Client: Which surface of my target, a DUF5666 domain-containing protein from Pseudomonadota, does this 77-residue minibinder cover?

Target: MQMPQLIRHCLAGLLLMAAGLSAAFAHHGWRWTDDGRFELTARVEKASLGNPHGVLTMDADGSKWVVEVGQPWRNEQAGLTDSMLAKGATLTVVGKRSANAKEQRMKAERIIIDGKNFDLYPERLPDGKK

Starting binder: PSFGERFEEFAKDWSREELEEFIRFVQRMQAILFKEVKRLQREGSRRAKRRVRRLIRELQALEAMQEVLEELREAMQ

Predicted structure:
């Protein structure tokens, strides 16, 4: 019975490293995005939720967009359920779009549904719940 | 160079299989931590709220590490 013990030791080691490491890694998932904050209102055509993050295909008045949302734990922590992201849902997405102007892709920091905010990355938002 | 840049340089020599194994390990750690976050959030005490904040920071760090690892895996293709 060594796997639970090994997991606990690895977890302790990772937690010690992670306490010092989060800032060092923080930019990697956002490198492709433009610095300006961007807002898109669109209807979900398809959702593929999971790791390394969820991906929505969305339609904004005939324009196709790819929208990255959080990992499952982030979506759930924000209170954002899978059914809220299902085909047919209309969302307002606040975040960062691709720095490549020809690419209709963005990464969501906040999802807004019926005036309610769901903050996937509250640490990146000035008014986000921390 | 940052620690993240040093880790990326260190891990670049890993085989695809080694990288994928480590990614799976990180994902398992995230699942364990988030399960504990949910348990503590249901408890709701002041002590539980402080521990939740610590665990969220740890989840954020694991997420950031996973993003670096995924970028390395993508670069191997």
């Amino acid at each position: 019975m060594q796997m639970p013990q090994l997991i606990r030791h690895c977890l302790a080691g990772l937690l010690l490293m992670a306490a010092g490491l989060s800032a060092a890694f923080a930019h990697h998932g956002w490198r492709w995005t433009d610095d300006g904050r961007f807002e898109l209102t669109a209807r979900v055509e398809k959702a593929s939720l999971g790791n390394p993050h969820g991906v929505l295909t969305m339609d904004a008045d005939g324009s196709k967009w790819v929208v990255e949302v959080g990992q499952p734990w982030r979506n759930e922590q924000a209170g954002l359920t899978d059914s809220m992201l299902a085909k047919g849902a209309t969302l307002t997405v606040v975040g960062k779009r691709s720095a490549n102007a020809k690419e209709q892709r963005m990464k969501a920091e906040r999802i807004i549904i019926d005036g309610k905010n769901f903050d996937l990355y509250p640490e990146r938002l000035p008014d986000g719940k921390k | 160079p940052s620690f993240g840049e040093r880790f990326e340089e260190f891990a670049k020599d890993w085989s695809r299989e080694e990288l994928e194994e480590f990614i799976r390990f990180v994902q398992r750690m995230q699942a364990i931590l988030f399960k504990e976050v949910k348990r503590l959030q249901r408890e709701g005490s002041r002590r539980a709220k402080r521990r939740v904040r610590r665990l969220i920071r740890e989840l954020q760090a694991l997420e950031a590490m996973q993003e670096v690892l995924e970028e390395l895996r993508e670069a191997m293709q």

Consultant: Its three helices cover a hydrophobic stretch near the target's N-terminus, loops bearing F25, N51 and P52, and a helical patch around W73 and R74. All structures here are models, and every effect on binding is an estimate that no experiment has checked. Each variant is compared with the incumbent, the best design so far.

Client: The binder's L33 has no steady target contact, while M65 rests on target F25. In which direction does L33K with M65A push binding?

Consultant: Nowhere; predicted binding stays put. The binder shifts, bringing A65 against target L16, while binder F3 trades target L21 for A18 and A19. Gains may offset losses. The starting design remains the incumbent.

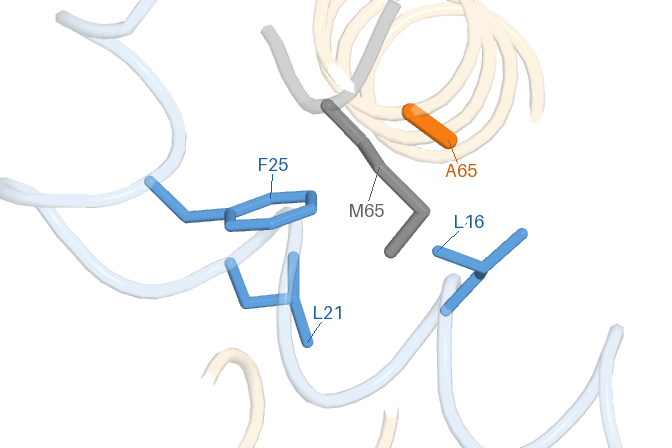
M65A near target L16, L21 and F25, with the old side chain gray, the new one orange and target residues blue. Throughout, dashed lines are the polar contacts of just the one model drawn; only those that persist from model to model count as bonds in the text.

Client: Binder I56 touches target Q77, and binder L59 touches target W73. Does I56M with L59V weaken or strengthen the grip?

Consultant: Weakens it, by prediction, so neither is kept. Both new side chains touch target W73, and M56 retains Q77, but hydrogen bonds to target E123 and Y121 disappear. Shorter valine may fit the tryptophan less well, though either mutation could be responsible.

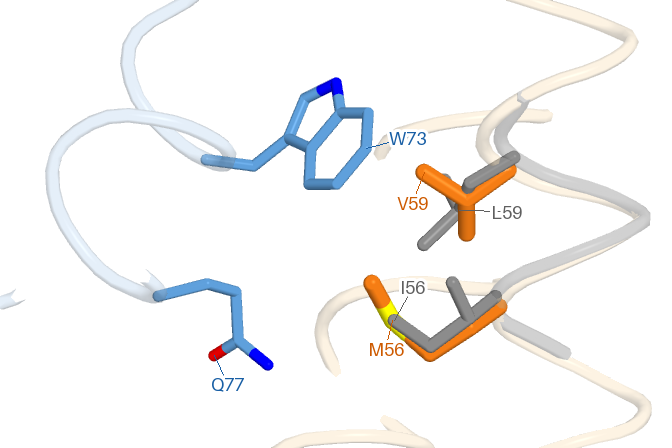
I56M and L59V beside target W73 and Q77.

Client: Binder Q27 lies against target N51. What does Q27V do to the strength of the complex?

Consultant: Nothing notable is predicted, and the incumbent stays. The shorter valine hardly reaches N51, suggesting that this contact matters little or that new ones with target R8 and H9 compensate.

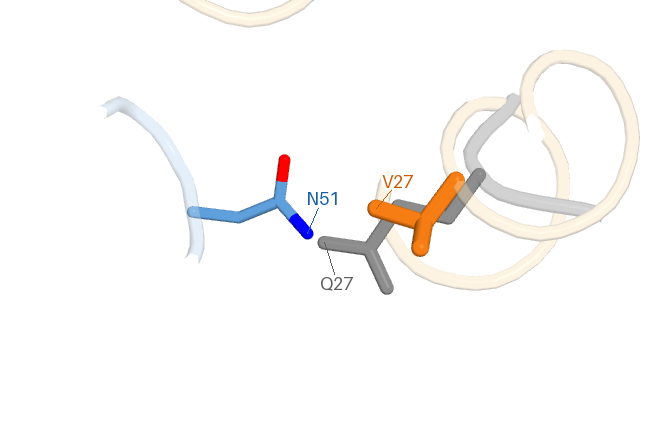
Q27V beside target N51.

Client: Binder E5 has no regular partner, Q60 hydrogen-bonds to target E123, and A64 and E70 touch target F25 and P52, respectively. If the binder carried E5D, Q60M, A64V and E70L, would binding get stronger?

Consultant: Yes, it is predicted to, and this becomes the incumbent. M60 lies against target W73 and E123, L70 against P52, and V64 grazes A26; D5 has no steady partner. The binder shifts, bringing its first helix onto target L11, L15 and A19. Nonpolar side chains plausibly suit the tryptophan and proline rings, but no single mutation can take the credit.

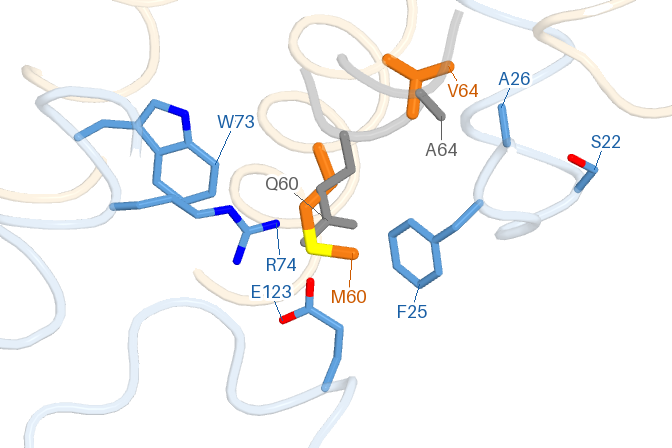
Q60M and A64V among target F25, A26, W73 and E123.

Client: Binder F10 now touches target L11, A12 and L15, and Q27 touches target N51. Binder E63 and E67 form salt bridges with target R74 and K107. With F10R, Q27M, E63R and E67R, is binding stronger or weaker?

Consultant: Far weaker in the prediction, so the set is dropped. The binder cannot be placed reliably, leaving new contacts unknown. Two acids become positive beside positive partners, and a charge enters a hydrophobic patch; any of these could hurt.

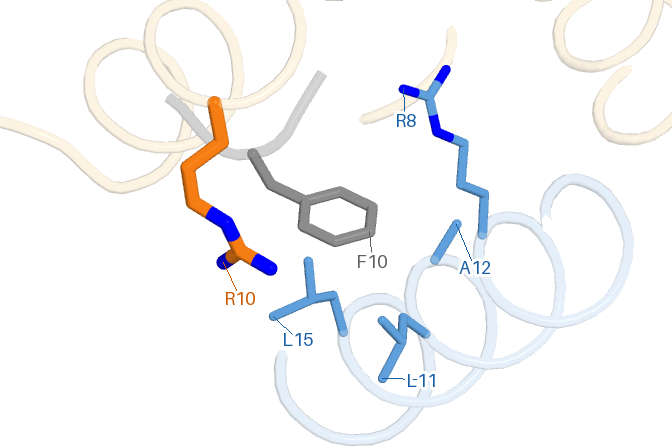
F10R laid onto the incumbent's pose, near target R8, L11, A12 and L15.

Client: Binder L59 still sits against target W73. Any binding penalty from L59F?

Consultant: Yes, a predicted penalty, so leucine stays. Phenylalanine also touches W73, but contacts with target A12 and N51 are lost as others form. Perhaps the bulkier ring disturbs how the helices sit.

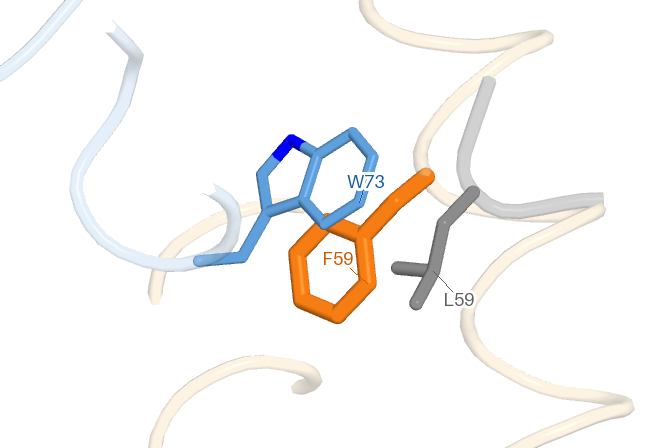
L59F beside target W73.

Client: Binder E18, in the second helix, makes a salt bridge with target R8. Which way does E18N move binding?

Consultant: Neither way, by the estimate, and the incumbent holds. Neutral asparagine loses the bridge and only brushes target Q5. That charge pair seems dispensable, perhaps because new contacts with target Q77 and G13 compensate.

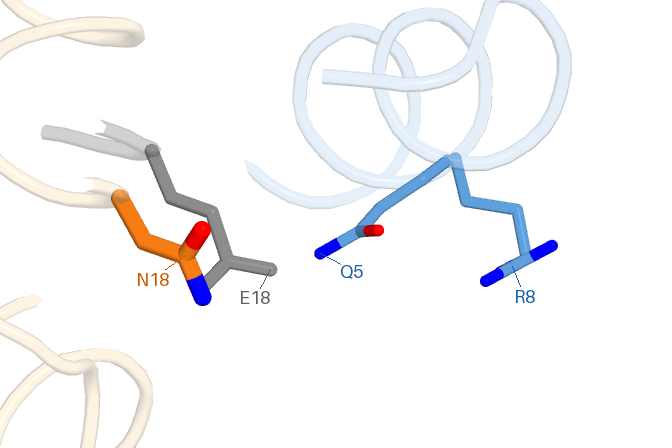
E18N near target Q5 and R8.

Client: Binder E8 grazes target H28 and R31, and A61 grazes target L16 and G20. Binder E21 and Q30 hydrogen-bond to target Q5 and Q71. Do E8T, E21S, Q30K and A61K loosen or tighten the grip?

Consultant: Neither; the modeled grip is essentially unchanged, and none is kept. K30 hydrogen-bonds to target N51 and Q71, and K61 meets target G20 and F25. However, T8 has no steady contact, S21 has only faint ones, and a salt bridge to target R31 goes, so the changes may cancel.

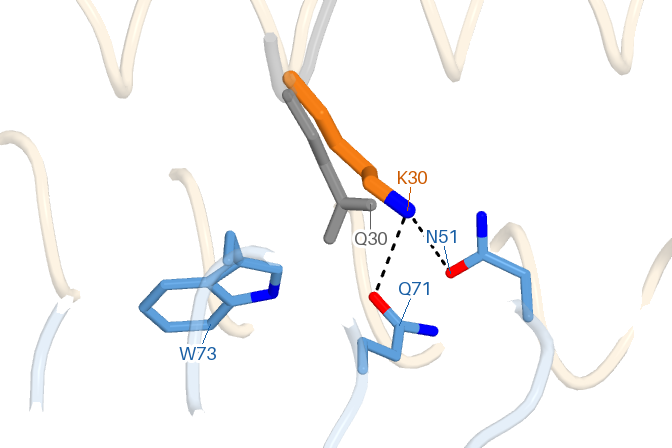
Q30K near target N51, Q71 and W73.

Client: Binder L70, late in the third helix, rests on target P52. How does L70Y affect the strength of the complex?

Consultant: It is predicted to strengthen it, and Y70 joins the incumbent. Tyrosine touches both N51 and P52 of the target. Its broad ring and polar hydroxyl probably suit this partly polar loop better than leucine does.

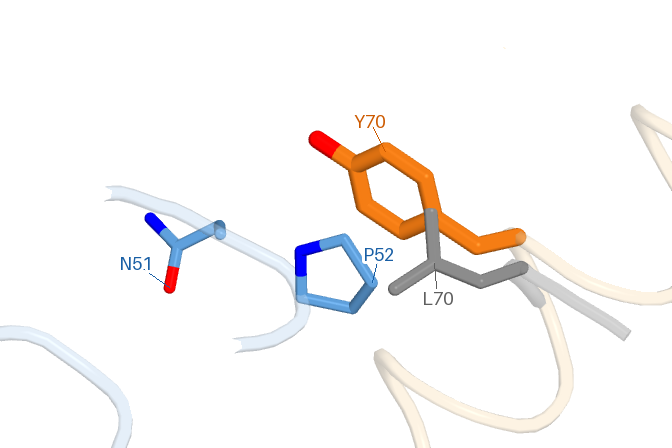
L70Y beside target N51 and P52.

Client: Binder Q30 hydrogen-bonds to target Q71, while E63 nestles among target Q71, W73 and R74, pairing with the arginine's charge. Would Q30R with E63P make binding stronger?

Consultant: No, it is expected to weaken greatly, and both are discarded. No trustworthy bound arrangement emerges. Proline removes the charge and probably distorts the third helix, although Q30R may contribute.

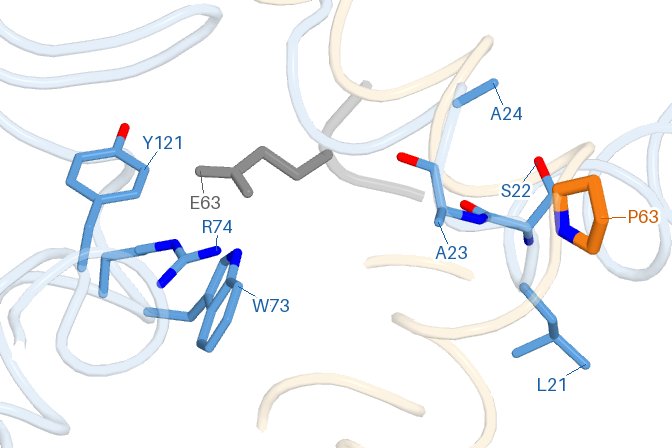
E63P laid onto the incumbent's pose, with target residues including W73, R74 and Y121.

Client: Binder I23, in the second helix, has no steady target contact. Pick the word for I23L's binding: stronger or weaker?

Consultant: Neither; it is computed to be about equal, so the incumbent stays. Leucine finds no steady partner either, which may explain the tie. The binder shifts, gaining a salt bridge from D5 to target R31 while M60 leaves target W73.

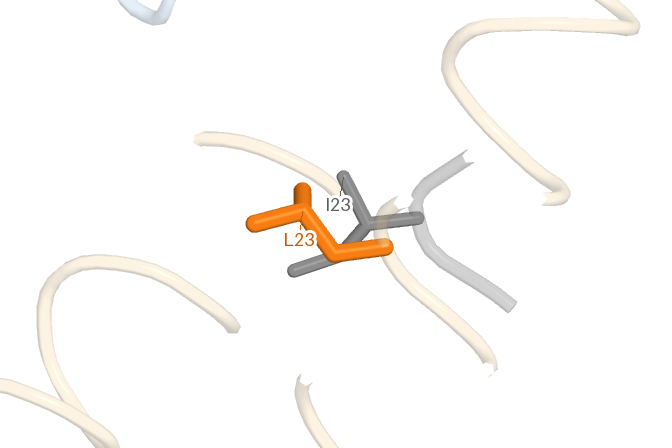
I23L, with no target residue close enough to draw.

Client: Binder A61 touches target G20, and M65 touches target L16. Is there a binding cost to A61L with M65P?

Consultant: Yes, a large predicted cost, so neither is adopted. The binder's placement becomes uncertain. Proline lacks the backbone hydrogen needed in mid-helix, and leucine might crowd target G20, but their effects cannot be separated.

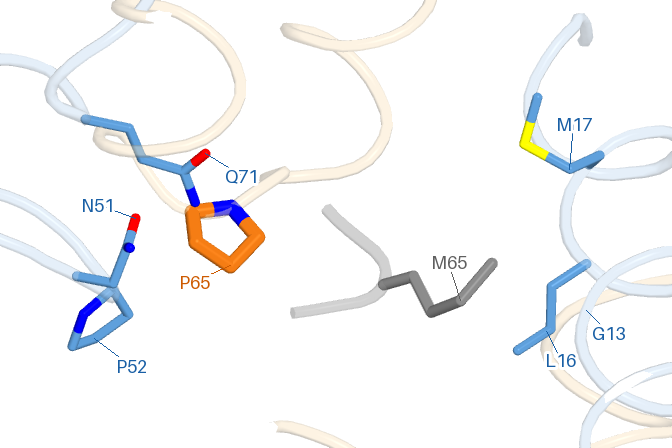
M65P laid onto the incumbent's pose, with target residues including G13, L16 and M17.

Client: Binder F7 leans on target L16, and L59 on target W73. In which direction do F7G and L59F push binding?

Consultant: Sharply downward in the prediction; the incumbent holds. G7 scarcely reaches target A12, L15 and L16, while F59 still touches W73. L59F alone is unfavorable on an earlier incumbent, and glycine probably adds harm by removing hydrophobic bulk and loosening the first helix.

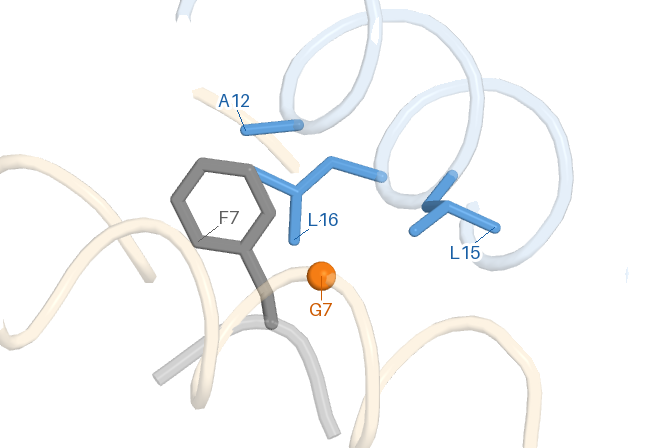
F7G near target A12, L15 and L16.

Client: Binder E71 only skims target H28. Does E71S weaken or strengthen the grip?

Consultant: Neither, as modeled, and it is not kept. Serine has no steady contact, and the binder shifts, gaining a few elsewhere. The glutamate apparently contributes little here.

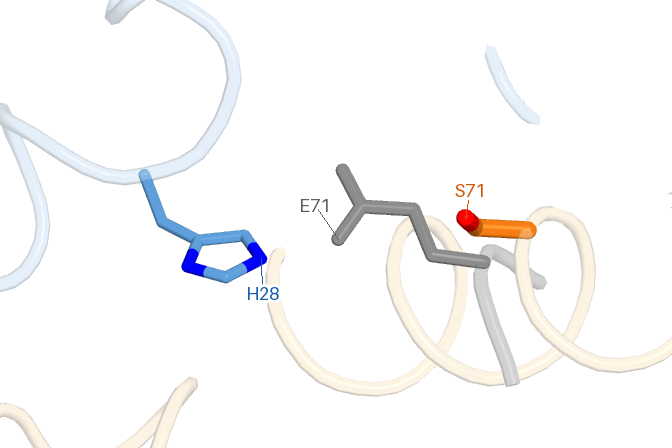
E71S near target H28.

Client: Binder Q66 lies against target N51, while I23 still lacks a partner. What does I23L with Q66V do to the complex?

Consultant: Strengthens it, by prediction, and both enter the incumbent. V66 keeps the N51 contact, while L23 has none. Binder S2 and D5 engage target R31, and Q27 hydrogen-bonds to N51. Since I23L alone is neutral, Q66V is the likely driver, though the two may cooperate. Compact valine may let the target loop settle more snugly.

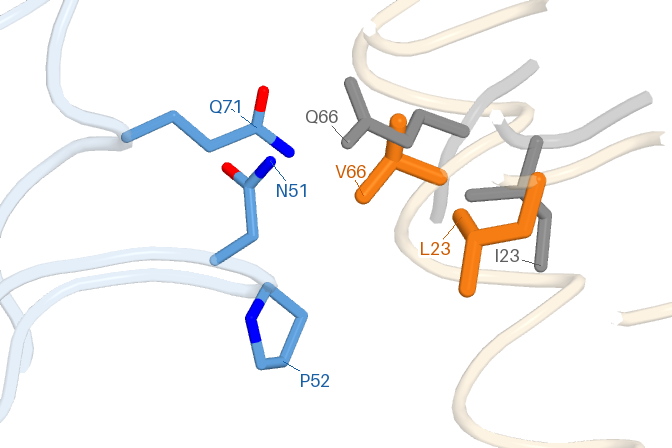
Q66V and I23L, with target N51, P52 and Q71.

Client: Binder E17 has no steady contact, F22 touches target R8 and A12, Q30 hydrogen-bonds to target Q71, and V64 touches target H28. Would E17G, F22L, Q30I and V64M strengthen binding?

Consultant: No, expected binding stays about the same, so the incumbent stands. G17 has no partner, L22 moves to target H9, I30 meets target W73, and M64 spans target F25 and H28. Added nonpolar contact may balance lost bonds to target Q71 and R31.

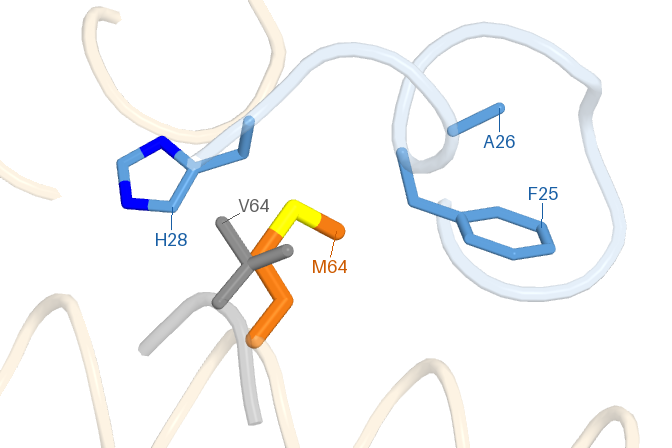
V64M near target F25, A26 and H28.

Client: Which design comes out best overall?

Consultant: The one carrying E5D, I23L, Q60M, A64V, Q66V and E70Y relative to the start. Its predicted binding is far stronger, and its interface is modeled with confidence.

Best design: PSFGDRFEEFAKDWSREELEEFLRFVQRMQAILFKEVKRLQREGSRRAKRRVRRLIRELMALEVMVEVLYELREAMQ

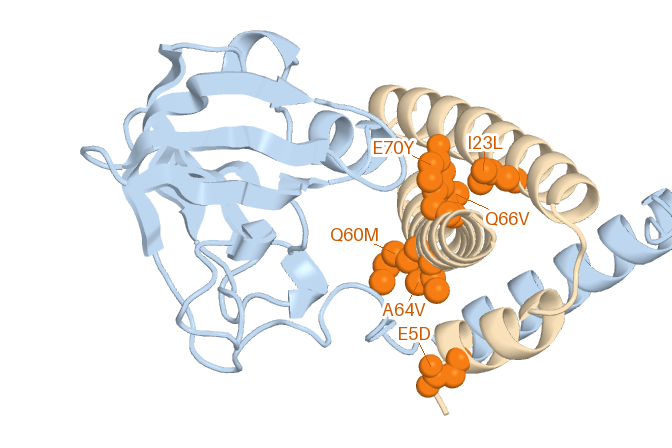
The whole final complex, with the target pale blue, the binder pale orange and side chains that differ from the start as orange spheres.

Client: What does this target want from a binder?

Consultant: At the target's N51 and P52 loop, the predictions favor tyrosine at binder position 70 and, probably, compact valine at 66. Around target W73, they favor leucine over phenylalanine at 59. The best design also holds that patch with aromatic F34, and pairs binder E63 and K38 with target R74 and E76, though F34 and K38 are never varied. Binder F3, F7 and F10 supply large nonpolar rings for the target's hydrophobic helix. Binder M60 and V64 are supported only as part of a group.

The substitutions at binder positions 18, 23, 27 and 71 make little predicted difference on their own. The predictions favor avoiding proline in the third helix, glycine or charge in place of the first helix's phenylalanines, and positive residues facing target R74 and K107, although each of those warnings comes from combined mutations.